# Fitting an antibody to an acidic surface

How does an antibody grip a surface crowded with carboxylates? Aspartate and glutamate are comfortable in water, and covering them costs energy unless a charge or hydrogen bond compensates. The target here, a Halobacterial output domain-containing protein from Halobacteriales, posed that problem across helices and strands where acidic side chains mingled with nonpolar ones.

Target sequence: MSEMAESATRVVLSYDPAGIDEVSRFWVEDELGSDDVAEHLRDAHGTLAEGDAVEEFVSKGCGVPVSVTLRVERVDGGAEIGNETAINVRPWD

Starting antibody Fv: VH: EVHLVESGGGLVQPGRSLRLSCAASGFTLRLHPMHWVRQAPGKGLEWVSDIIGYRGFTGYADSVKGRFTVSRDNAKNSLYLQMNSLRGEDTAIYYCAKALPITTPEPNRGMDVWGQGTTVTVSS VL: DIQMTQSPILLSASVGDRVTITCRASQSISSKLNWYQQRTNGSPRLLIYAASNLQSGVPSRFSGSGSGTDFTLTINSLQPDDEADYYCQQSEEIFSYTFGAGTRLEIK

Backbone model:
């Protein structure tokens, strides 16, 4: 078992909203903020560091996929991603 | 140890169907882009299909679209290729391959682990 | 689809030589180009990813360069075990990946 004291408590990821088609934006952003995506990100990455970029595929409506690049803005706590790590996805400032 | 093992190849007549399997070990299959790549005798590599993302979005080469279906079974940690309406030109060694994750500033979708391949021969 | 043109088709060289293999994409793929080695009766093996990054476990005599449409694989100080087919592959167009036709490297 990994040491829980080294687990990240929160990871903040960001995406470029200008890269999302305006008509699809609601659907893409809703999915990016979902529990399903958060759970997937925790499962897919053992560690994340500030400056990392990850690619996630979400629906832009009607089952059509779109790729969104997520940049790791901040990692609170340790670098290891665990089941209780909070995942926050937000647009770039 | 990360390992992929293909199975299900064989000799089949044109127009028939065949289902290939790819068993993964040492990693969780659903968390990685997975590919089928084939190689006809004496020829180069040809990408066939992939399944990507937590929703399992799929893609197909034009030569197989409508005839082949890729899928995965998370409980068995396995990838499948259902091949219908087989033709002579589908004769090949079929490989499954795992892509690298995109976890750095330079995205990498290279296929870093390959199985040994399973042979499909479509002949009268 | 993005077409990948690979040259030469056949390359014959001696141990110790420096050889280059080129790959041209029909449109820009930025740096999303991978190189594979396939020895006789073997499965493909990733050598270079994202144009220039050496895959773990690959000898440093292999290197890749290029961006946009023109890419090069270089093998310095050729070894007998380098006899193989080599393929480039673009990963810019997801769900529609393409390989070059391959280069056979023969060691004299």
């Amino acid at each position: 078992m990994s040491e829980m004291a080294e687990s990240a408590t929160r990871v903040v990821l960001s995406y470029d909203p200008a890269g999302i088609d305006e008509v699809s934006r609601f659907w893409v952003e809703d999915e990016l903020g979902s529990d399903d995506v958060a759970e997937h990100l925790r499962d897919a990455h053992g560690t994340l560091a500030e400056g990392d970029a990850v690619e996630e595929f979400v629906s832009k409506g009607c089952g059509v996929p779109v790729s969104v690049t997520l940049r790791v803005e901040r990692v609170d706590g340790g670098a290891e991603i665990g089941n209780e790590t909070a995942i926050n996805v937000r647009p770039w400032d | 140890e990360v390992h992929l093992v293909e199975s299900g190849g064989g000799l089949v007549q044109p127009g028939r169907s065949l289902r290939l399997s790819c068993a993964a070990s040492g990693f969780t299959l659903r968390l990685h882009p997975m590919h089928w790549v084939r190689q006809a005798p004496g020829k180069g590599l040809e990408w066939v299909s992939d399944i990507i993302g937590y929703r399992g979005f799929t893609g197909y080469a034009d030569s197989v679209k409508g005839r082949f279906t890729v899928s995965r079974d998370n409980a068995k940690n396995s990838l499948y290729l259902q091949m219908n309406s087989l033709r002579g030109e589908d004769t090949a060694i079929y490989y499954c391959a795992k892509a690298l994750p995109i976890t750095t500033p330079e995205p990498n979708r290279g296929m870093d682990v390959w199985g040994q391949g399973t042979t499909v021969t479509v002949s009268s | 689809d993005i077409q990948m043109t690979q040259s030469p088709i056949l390359l014959s060289a001696s141990v110790g030589d420096r050889v280059t293999i080129t790959c041209r994409a029909s449109q820009s793929i930025s740096s999303k180009l991978n190189w594979y080695q396939q020895r006789t009766n073997g499965s493909p093996r990733l050598l270079i990813y994202a144009a220039s990054n050496l895959q773990s476990g690959v000898p440093s005599r292999f290197s890749g360069s290029g961006s946009g449409t023109d890419f090069t694989l270089t093998i310095n100080s050729l070894q007998p075990d380098d006899e193989a087919d080599y393929y480039c592959q673009q990963s810019e167009e997801i769900f529609s990946y393409t390989f070059g036709a391959g280069t056979r490297l023969e060691i004299k």

The complexes described here were modeled, so every structure and binding outcome is a prediction, not a measurement. Residues are numbered sequentially along each chain, without an antibody numbering scheme, and "heavy" and "light" mark the antibody's chains. Each step mutated the current lead, initially the starting Fv, and was compared with it.

## Step 1: Heavy 55 and 57

Heavy CDR-H2 received glycine in place of Arg55 and threonine in place of Phe57. Predicted binding was reduced, and the starting design stayed.

The arginine had formed a salt bridge with target Glu31, while the phenylalanine lay against target Phe57, Val58, Ser59 and Pro65. The mutant could not be placed reliably on the target. Losing a charge partner and a broad nonpolar surface together probably explained the result.

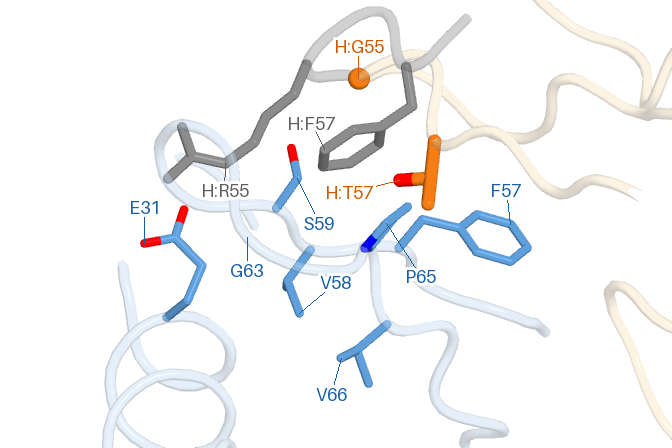
Glycine in place of heavy Arg55 and threonine in place of heavy Phe57 near target Glu31, Phe57 and Pro65, with old side chains gray, new ones orange and target residues blue. Throughout, dashed lines are the polar contacts of just the one model drawn; only those that persist from model to model count as bonds in the text.

## Step 2: Heavy 104 and 107

Serine in place of Thr104 and isoleucine in place of Pro107, both in heavy CDR-H3, gave a predicted gain. This became the current lead.

Heavy residue 104 remained peripheral, brushing target Ala53 and now Asp52. The proline had made no lasting contact, but heavy Ile107 reached target Glu55 and Thr69. Even polar residues offer carbon atoms to rest against, making isoleucine the likelier contributor, though it was not tested alone.

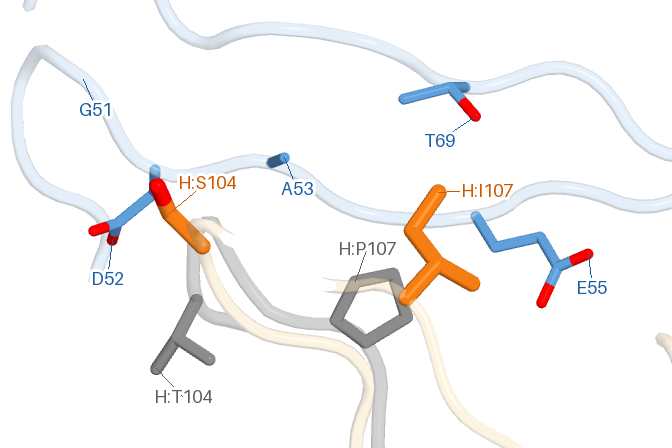
Serine in place of heavy Thr104 and isoleucine in place of heavy Pro107, beside target Asp52, Ala53, Glu55 and Thr69.

## Step 3: Heavy 107 and light 95

With glycine in place of heavy Ile107 and proline in place of light Phe95, predicted binding was sharply reduced. Neither mutation was kept.

The isoleucine had covered target Glu55 and Thr69, and the CDR-L3 phenylalanine had rested on target Pro65. No dependable binding arrangement emerged without them. Aromatic rings stack well against proline, so the pair plausibly removed two useful supports.

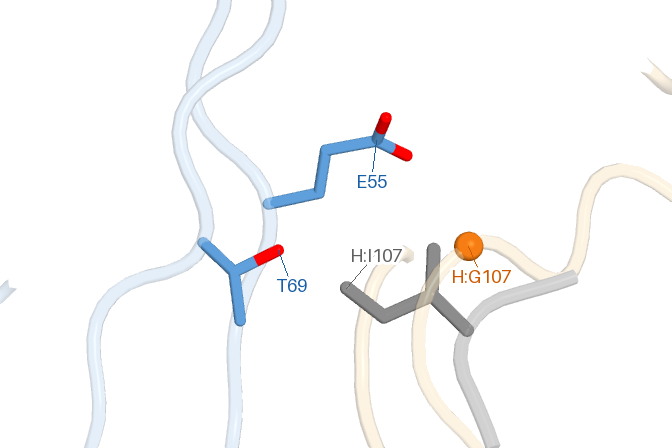
Glycine in place of heavy Ile107, near target Glu55 and Thr69.

## Step 4: Heavy 102, 104 and 107

Heavy CDR-H3 took threonine in place of Ile102, threonine in place of Ser104 and valine in place of Ile107. Predicted binding was essentially unchanged, and the current lead stood.

Heavy Thr102 gave up isoleucine's contact with target Val54 but hydrogen-bonded to the backbone of target Glu55. The shorter heavy Val107 still met Glu55 but lost target Thr69, and heavy residue 104 stayed marginal. The new bond may have offset the lost packing.

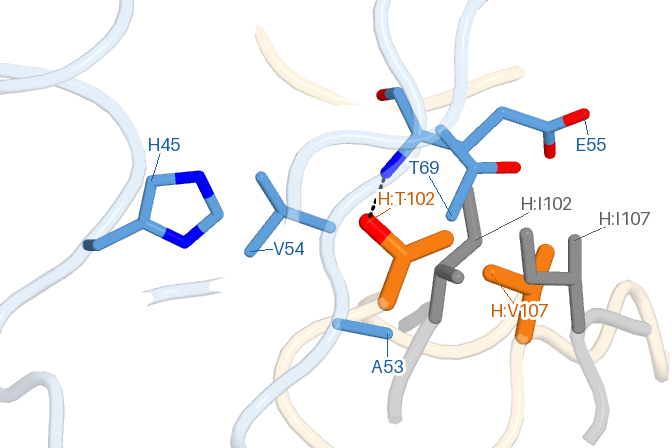
Threonine in place of heavy Ile102 and valine in place of heavy Ile107, with target Val54, Glu55 and Thr69.

## Step 5: Heavy 53 and 54

Lysine in place of heavy Gly53, with leucine in place of heavy Tyr54, produced a large predicted loss. Both were discarded.

The tyrosine had hydrogen-bonded to target Glu31 and leaned on helical Asp36, Val37 and His40, while the glycine skimmed target Phe57. The mutant's position on the target was uncertain. Leucine cannot make that hydrogen bond, and lysine, despite its complementary charge, may have lacked room.

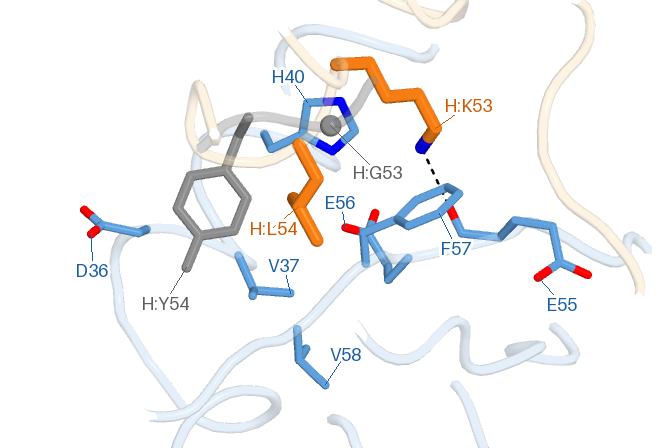
Lysine in place of heavy Gly53 and leucine in place of heavy Tyr54, near target Asp36, Val37, His40 and Phe57.

## Step 6: Heavy 31 and 109

This step put tryptophan in place of heavy Leu31 and tyrosine in place of heavy Arg109. The result was a predicted loss, leaving the current lead in place.

The CDR-H1 leucine had sat against target Asp43 and Ala44, and the CDR-H3 arginine had paired with target Glu55. Modeling yielded no trustworthy complex for the mutant. Tyrosine lacks the charge for that salt bridge, and tryptophan may have crowded the helix.

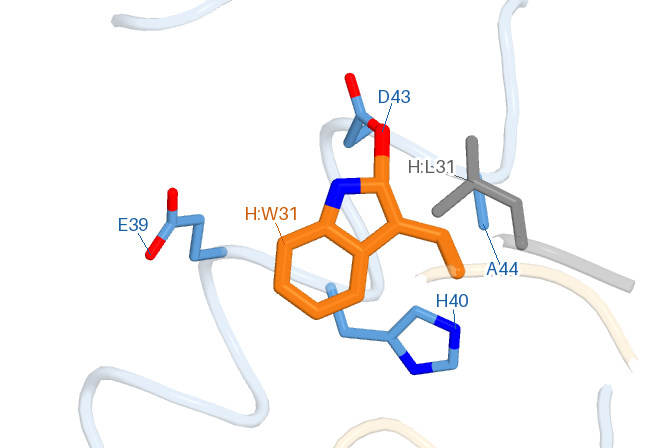
Tryptophan in place of heavy Leu31, beside target His40, Asp43 and Ala44.

## Step 7: Heavy 101 and 102

Threonine went in place of both heavy Pro101 and heavy Ile102. Predicted binding improved, and the pair was carried forward.

Unlike the proline, heavy Thr101 came within reach of target His45 and Glu55. Heavy Thr102 only grazed target Ala53 and Val54, where isoleucine had nestled against Val54 and Glu55. These faint contacts did not explain the gain. Since Thr102 had also appeared in the neutral step 4, removing proline's backbone constraint may have mattered.

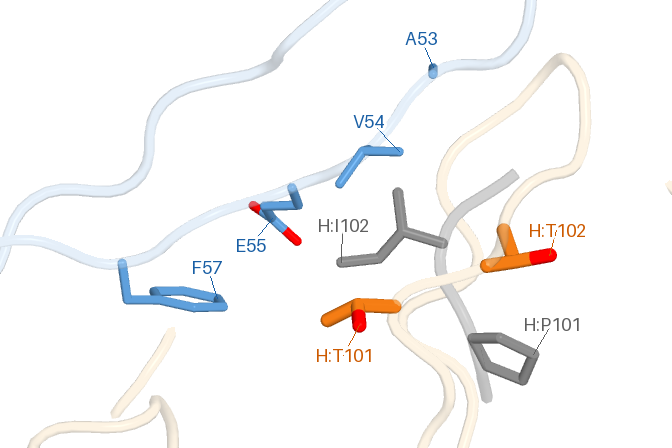
Threonines in place of heavy Pro101 and Ile102, near target Ala53, Val54 and Glu55.

## Step 8: Heavy 28 and 31, light 92

Three mutations came together: valine in place of heavy Thr28, glycine in place of heavy Leu31 and leucine in place of light Glu92. They brought a predicted gain and entered the current lead.

Heavy Val28 made a new contact with target Asp43. Glycine surrendered leucine's packing, only skimming target His40, Asp43 and Ala44, but other contacts appeared. The heavy Arg30 backbone hydrogen-bonded to target His40, heavy His32 met target Ala44, and heavy Thr102 hydrogen-bonded to target His45. Removing bulk may have let the loops settle closer. Light residue 92 had no consistent contact in either form, though losing its negative charge could have eased repulsion.

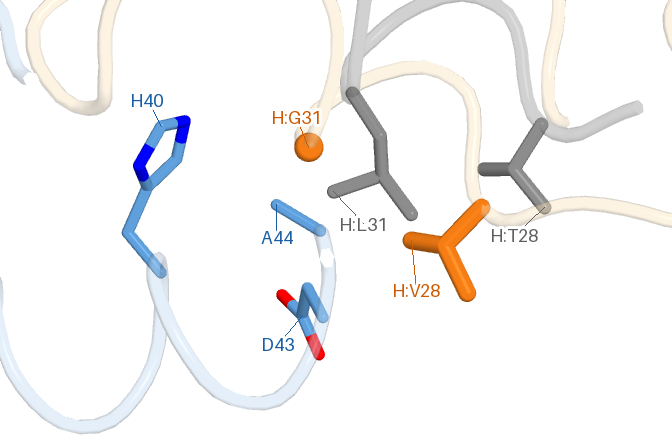
Valine in place of heavy Thr28 and glycine in place of heavy Leu31, against target His40, Asp43 and Ala44.

## Step 9: Heavy 99

Glutamine in place of heavy Ala99 improved predicted binding and was retained.

Alanine had not engaged the target, whereas glutamine just reached target Glu55. The gain belonged to this single mutation, but so light a touch hardly accounted for it. Support for the CDR-H3 loop was one possible explanation.

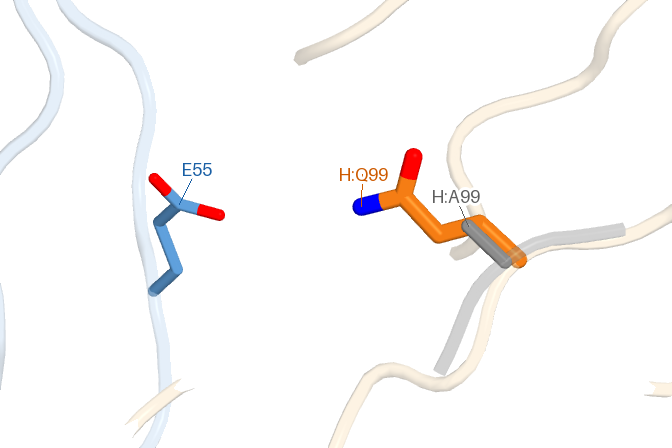
Glutamine in place of heavy Ala99, near target Glu55.

## Step 10: Heavy 54, 57 and 105, light 94

The heavy chain received histidine in place of Tyr54, tryptophan in place of Phe57 and isoleucine in place of Pro105, and the light chain leucine in place of Ile94. A predicted gain made this the current lead.

Heavy His54 preserved the hydrogen bond to target Glu31 and the contacts with Asp36, Val37 and His40, while also pressing against Glu31. Heavy Trp57 covered the same patch as phenylalanine and added a hydrogen bond to the target Gly63 backbone, something its indole NH allows. Heavy Ile105 stayed peripheral near target Ala53, and light Leu94 kept the contact with target Phe57. The new rings offered the clearest explanation, but neither was isolated.

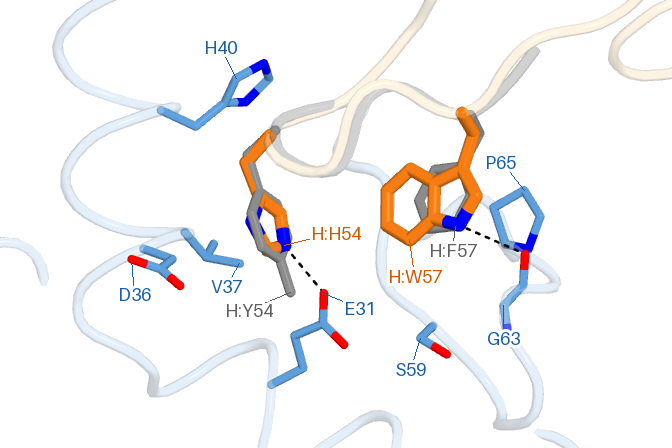
Histidine in place of heavy Tyr54 and tryptophan in place of heavy Phe57, with target Glu31, His40, Gly63 and Pro65.

## Step 11: Heavy 31, 54 and 57

The heavy chain next took valine in place of Gly31, tyrosine in place of His54 and phenylalanine in place of Trp57. Predicted binding fell steeply, so none was kept.

Tyrosine matched histidine's contacts, but phenylalanine lost the bond to target Gly63. Valine pressed on target His40, Asp43 and Ala44, and heavy Arg55 gained packing against target Glu31. Meanwhile, heavy Val28 left target Asp43, and heavy Arg30 lost its salt bridge to target Glu39 and its backbone bond to His40. Valine may have propped CDR-H1 away from the helix, gaining contacts at its neighbors' expense.

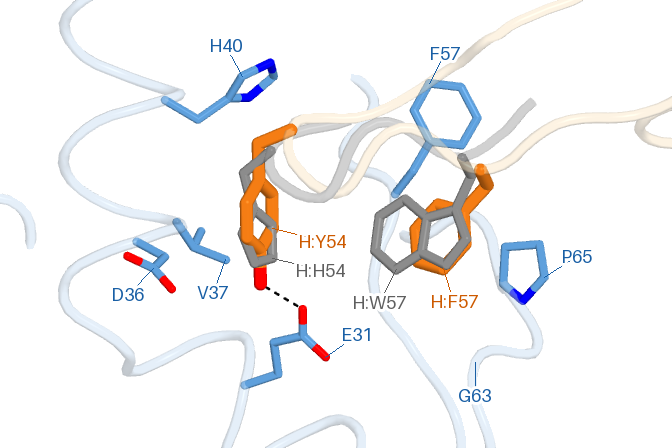
Tyrosine in place of heavy His54 and phenylalanine in place of heavy Trp57, near target Glu31, His40 and Gly63.

## Step 12: Heavy 54 and 101

Two starting residues returned, tyrosine in place of heavy His54 and proline in place of heavy Thr101. The predicted loss was large, and the current lead was retained.

This time tyrosine touched only target Asp36 and His40, without the Glu31 hydrogen bond. Proline lost threonine's light contacts around target His45 and Glu55, and heavy Thr102 parted from target His45 and Asp52. Tyrosine had bonded to Glu31 in other designs, so a CDR-H3 reshaped by proline may have disturbed the wider fit.

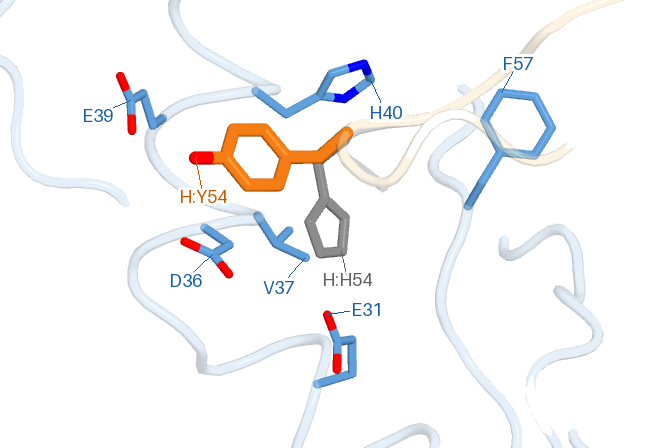
Tyrosine in place of heavy His54, among target Glu31, Asp36, Val37 and His40.

## Step 13: Heavy 31, 53 and 105

Glutamine in place of heavy Gly31, phenylalanine in place of heavy Gly53 and leucine in place of heavy Ile105 greatly reduced predicted binding. All were dropped.

Both glycines had lain near target His40, and the isoleucine had only brushed target Ala53. The mutant found no convincing placement. Crowding at one or both glycine sites seemed a likelier cause than the modest peripheral swap.

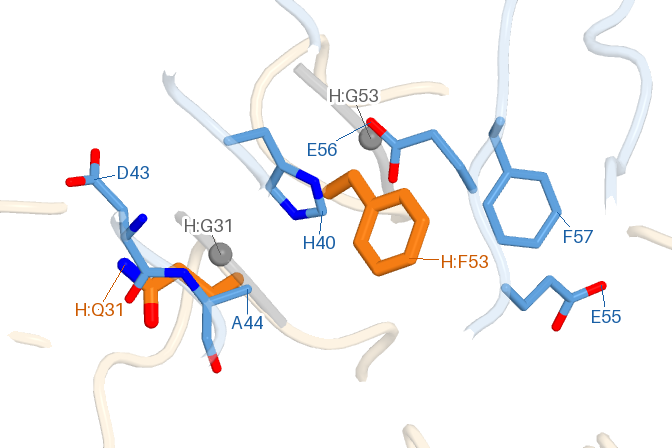
Glutamine in place of heavy Gly31 and phenylalanine in place of heavy Gly53, near target His40, Asp43, Ala44 and Phe57.

## Step 14: Heavy 53

Serine in place of heavy Gly53 caused a large predicted loss on its own and was set aside.

Glycine had skimmed target His40 and Phe57. Serine pressed against Phe57, and neighboring heavy His54 lost contact with target Val37. Together with the lysine and phenylalanine variants, this suggested that the position had no spare room, or needed a backbone shape that glycine adopts most easily.

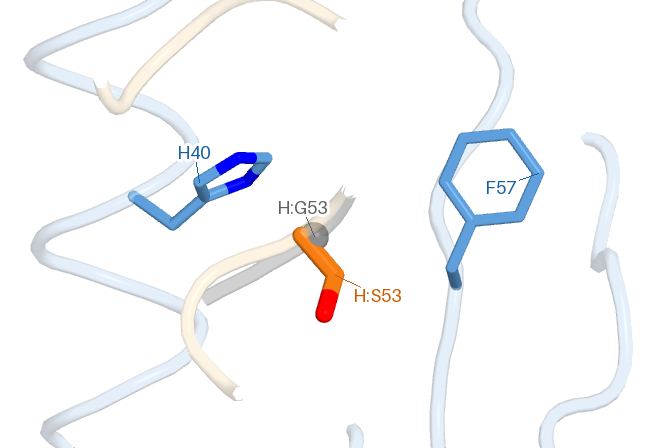
Serine in place of heavy Gly53, with target His40 and Phe57.

## Step 15: Heavy 52 and 107, light 95

This step combined valine in place of heavy Ile52, phenylalanine in place of heavy Ile107 and aspartate in place of light Phe95. Predicted binding was much reduced, and the current lead stayed.

Both heavy replacements kept their predecessors' partners: target Phe57 for residue 52, and target Ala53, Val54, Glu55 and Thr69 for residue 107. Light Asp95, however, lost target Pro65. The antibody shifted, and heavy Trp57 came away from target Phe57, Val58 and Ser59. Swapping a ring for a carboxylate near an acidic protein was the leading suspect, although the other mutations could have contributed.

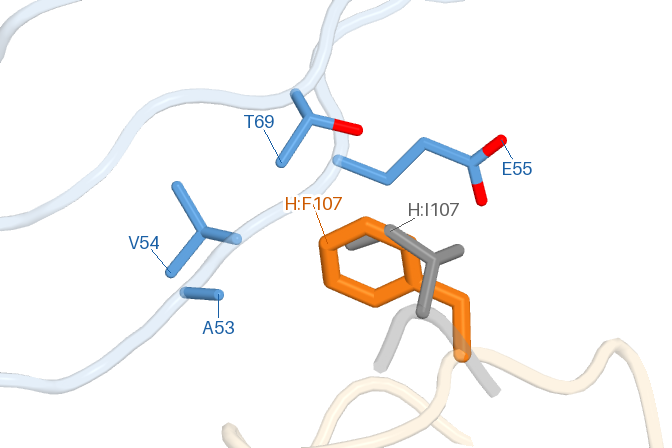
Phenylalanine in place of heavy Ile107, beside target Ala53, Val54, Glu55 and Thr69.

## What this target wants

The best design came from step 10 and carried the mutations of steps 2, 7, 8, 9 and 10. Its predicted binding was greatly improved over the start, with a confidently modeled interface.

Final antibody Fv: VH: EVHLVESGGGLVQPGRSLRLSCAASGFVLRGHPMHWVRQAPGKGLEWVSDIIGHRGWTGYADSVKGRFTVSRDNAKNSLYLQMNSLRGEDTAIYYCAKQLTTTSIEINRGMDVWGQGTTVTVSS VL: DIQMTQSPILLSASVGDRVTITCRASQSISSKLNWYQQRTNGSPRLLIYAASNLQSGVPSRFSGSGSGTDFTLTINSLQPDDEADYYCQQSLELFSYTFGAGTRLEIK

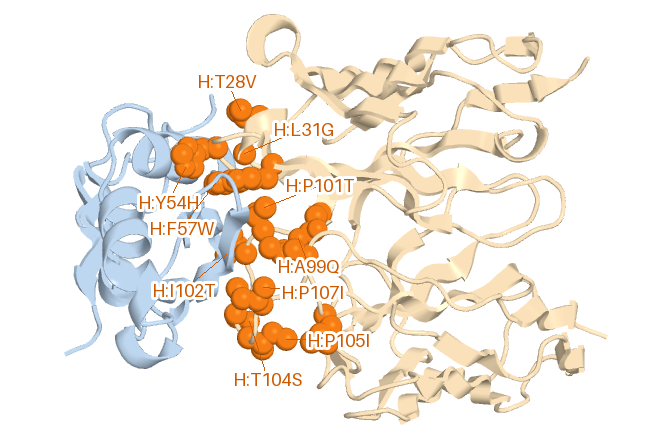
The whole final complex, with the target pale blue, the antibody pale orange and side chains that differ from the start as orange spheres.

The predictions favored arginines facing the target's acids: heavy Arg30 at Glu39 and Asp43, heavy Arg55 at Glu31, and heavy Arg109 at Glu55. They also favored nonpolar cover around target Phe57 and Pro65, supplied by heavy Pro33, Ile52 and Trp57 and light Leu94 and Phe95. Rings that could both pack and hydrogen-bond suited heavy 54 and 57, where histidine reached target Glu31 and tryptophan the Gly63 backbone.

Along the target's strands, the favored CDR-H3 had small polar residues at heavy 101 and 102, glutamine at 99 and isoleucine at 107. Heavy Thr102 bonded to target His45, and heavy Thr103 made a backbone-to-backbone bond with target Ala53.

The predictions argued most directly against any side chain at heavy 53. From combined mutations, they also cautioned against bulk at heavy 31, proline at heavy 101, losing the arginines, and replacing the ring at light 95. At heavy 31 and 53, they favored glycine, which apparently left neighboring residues free to reach their partners.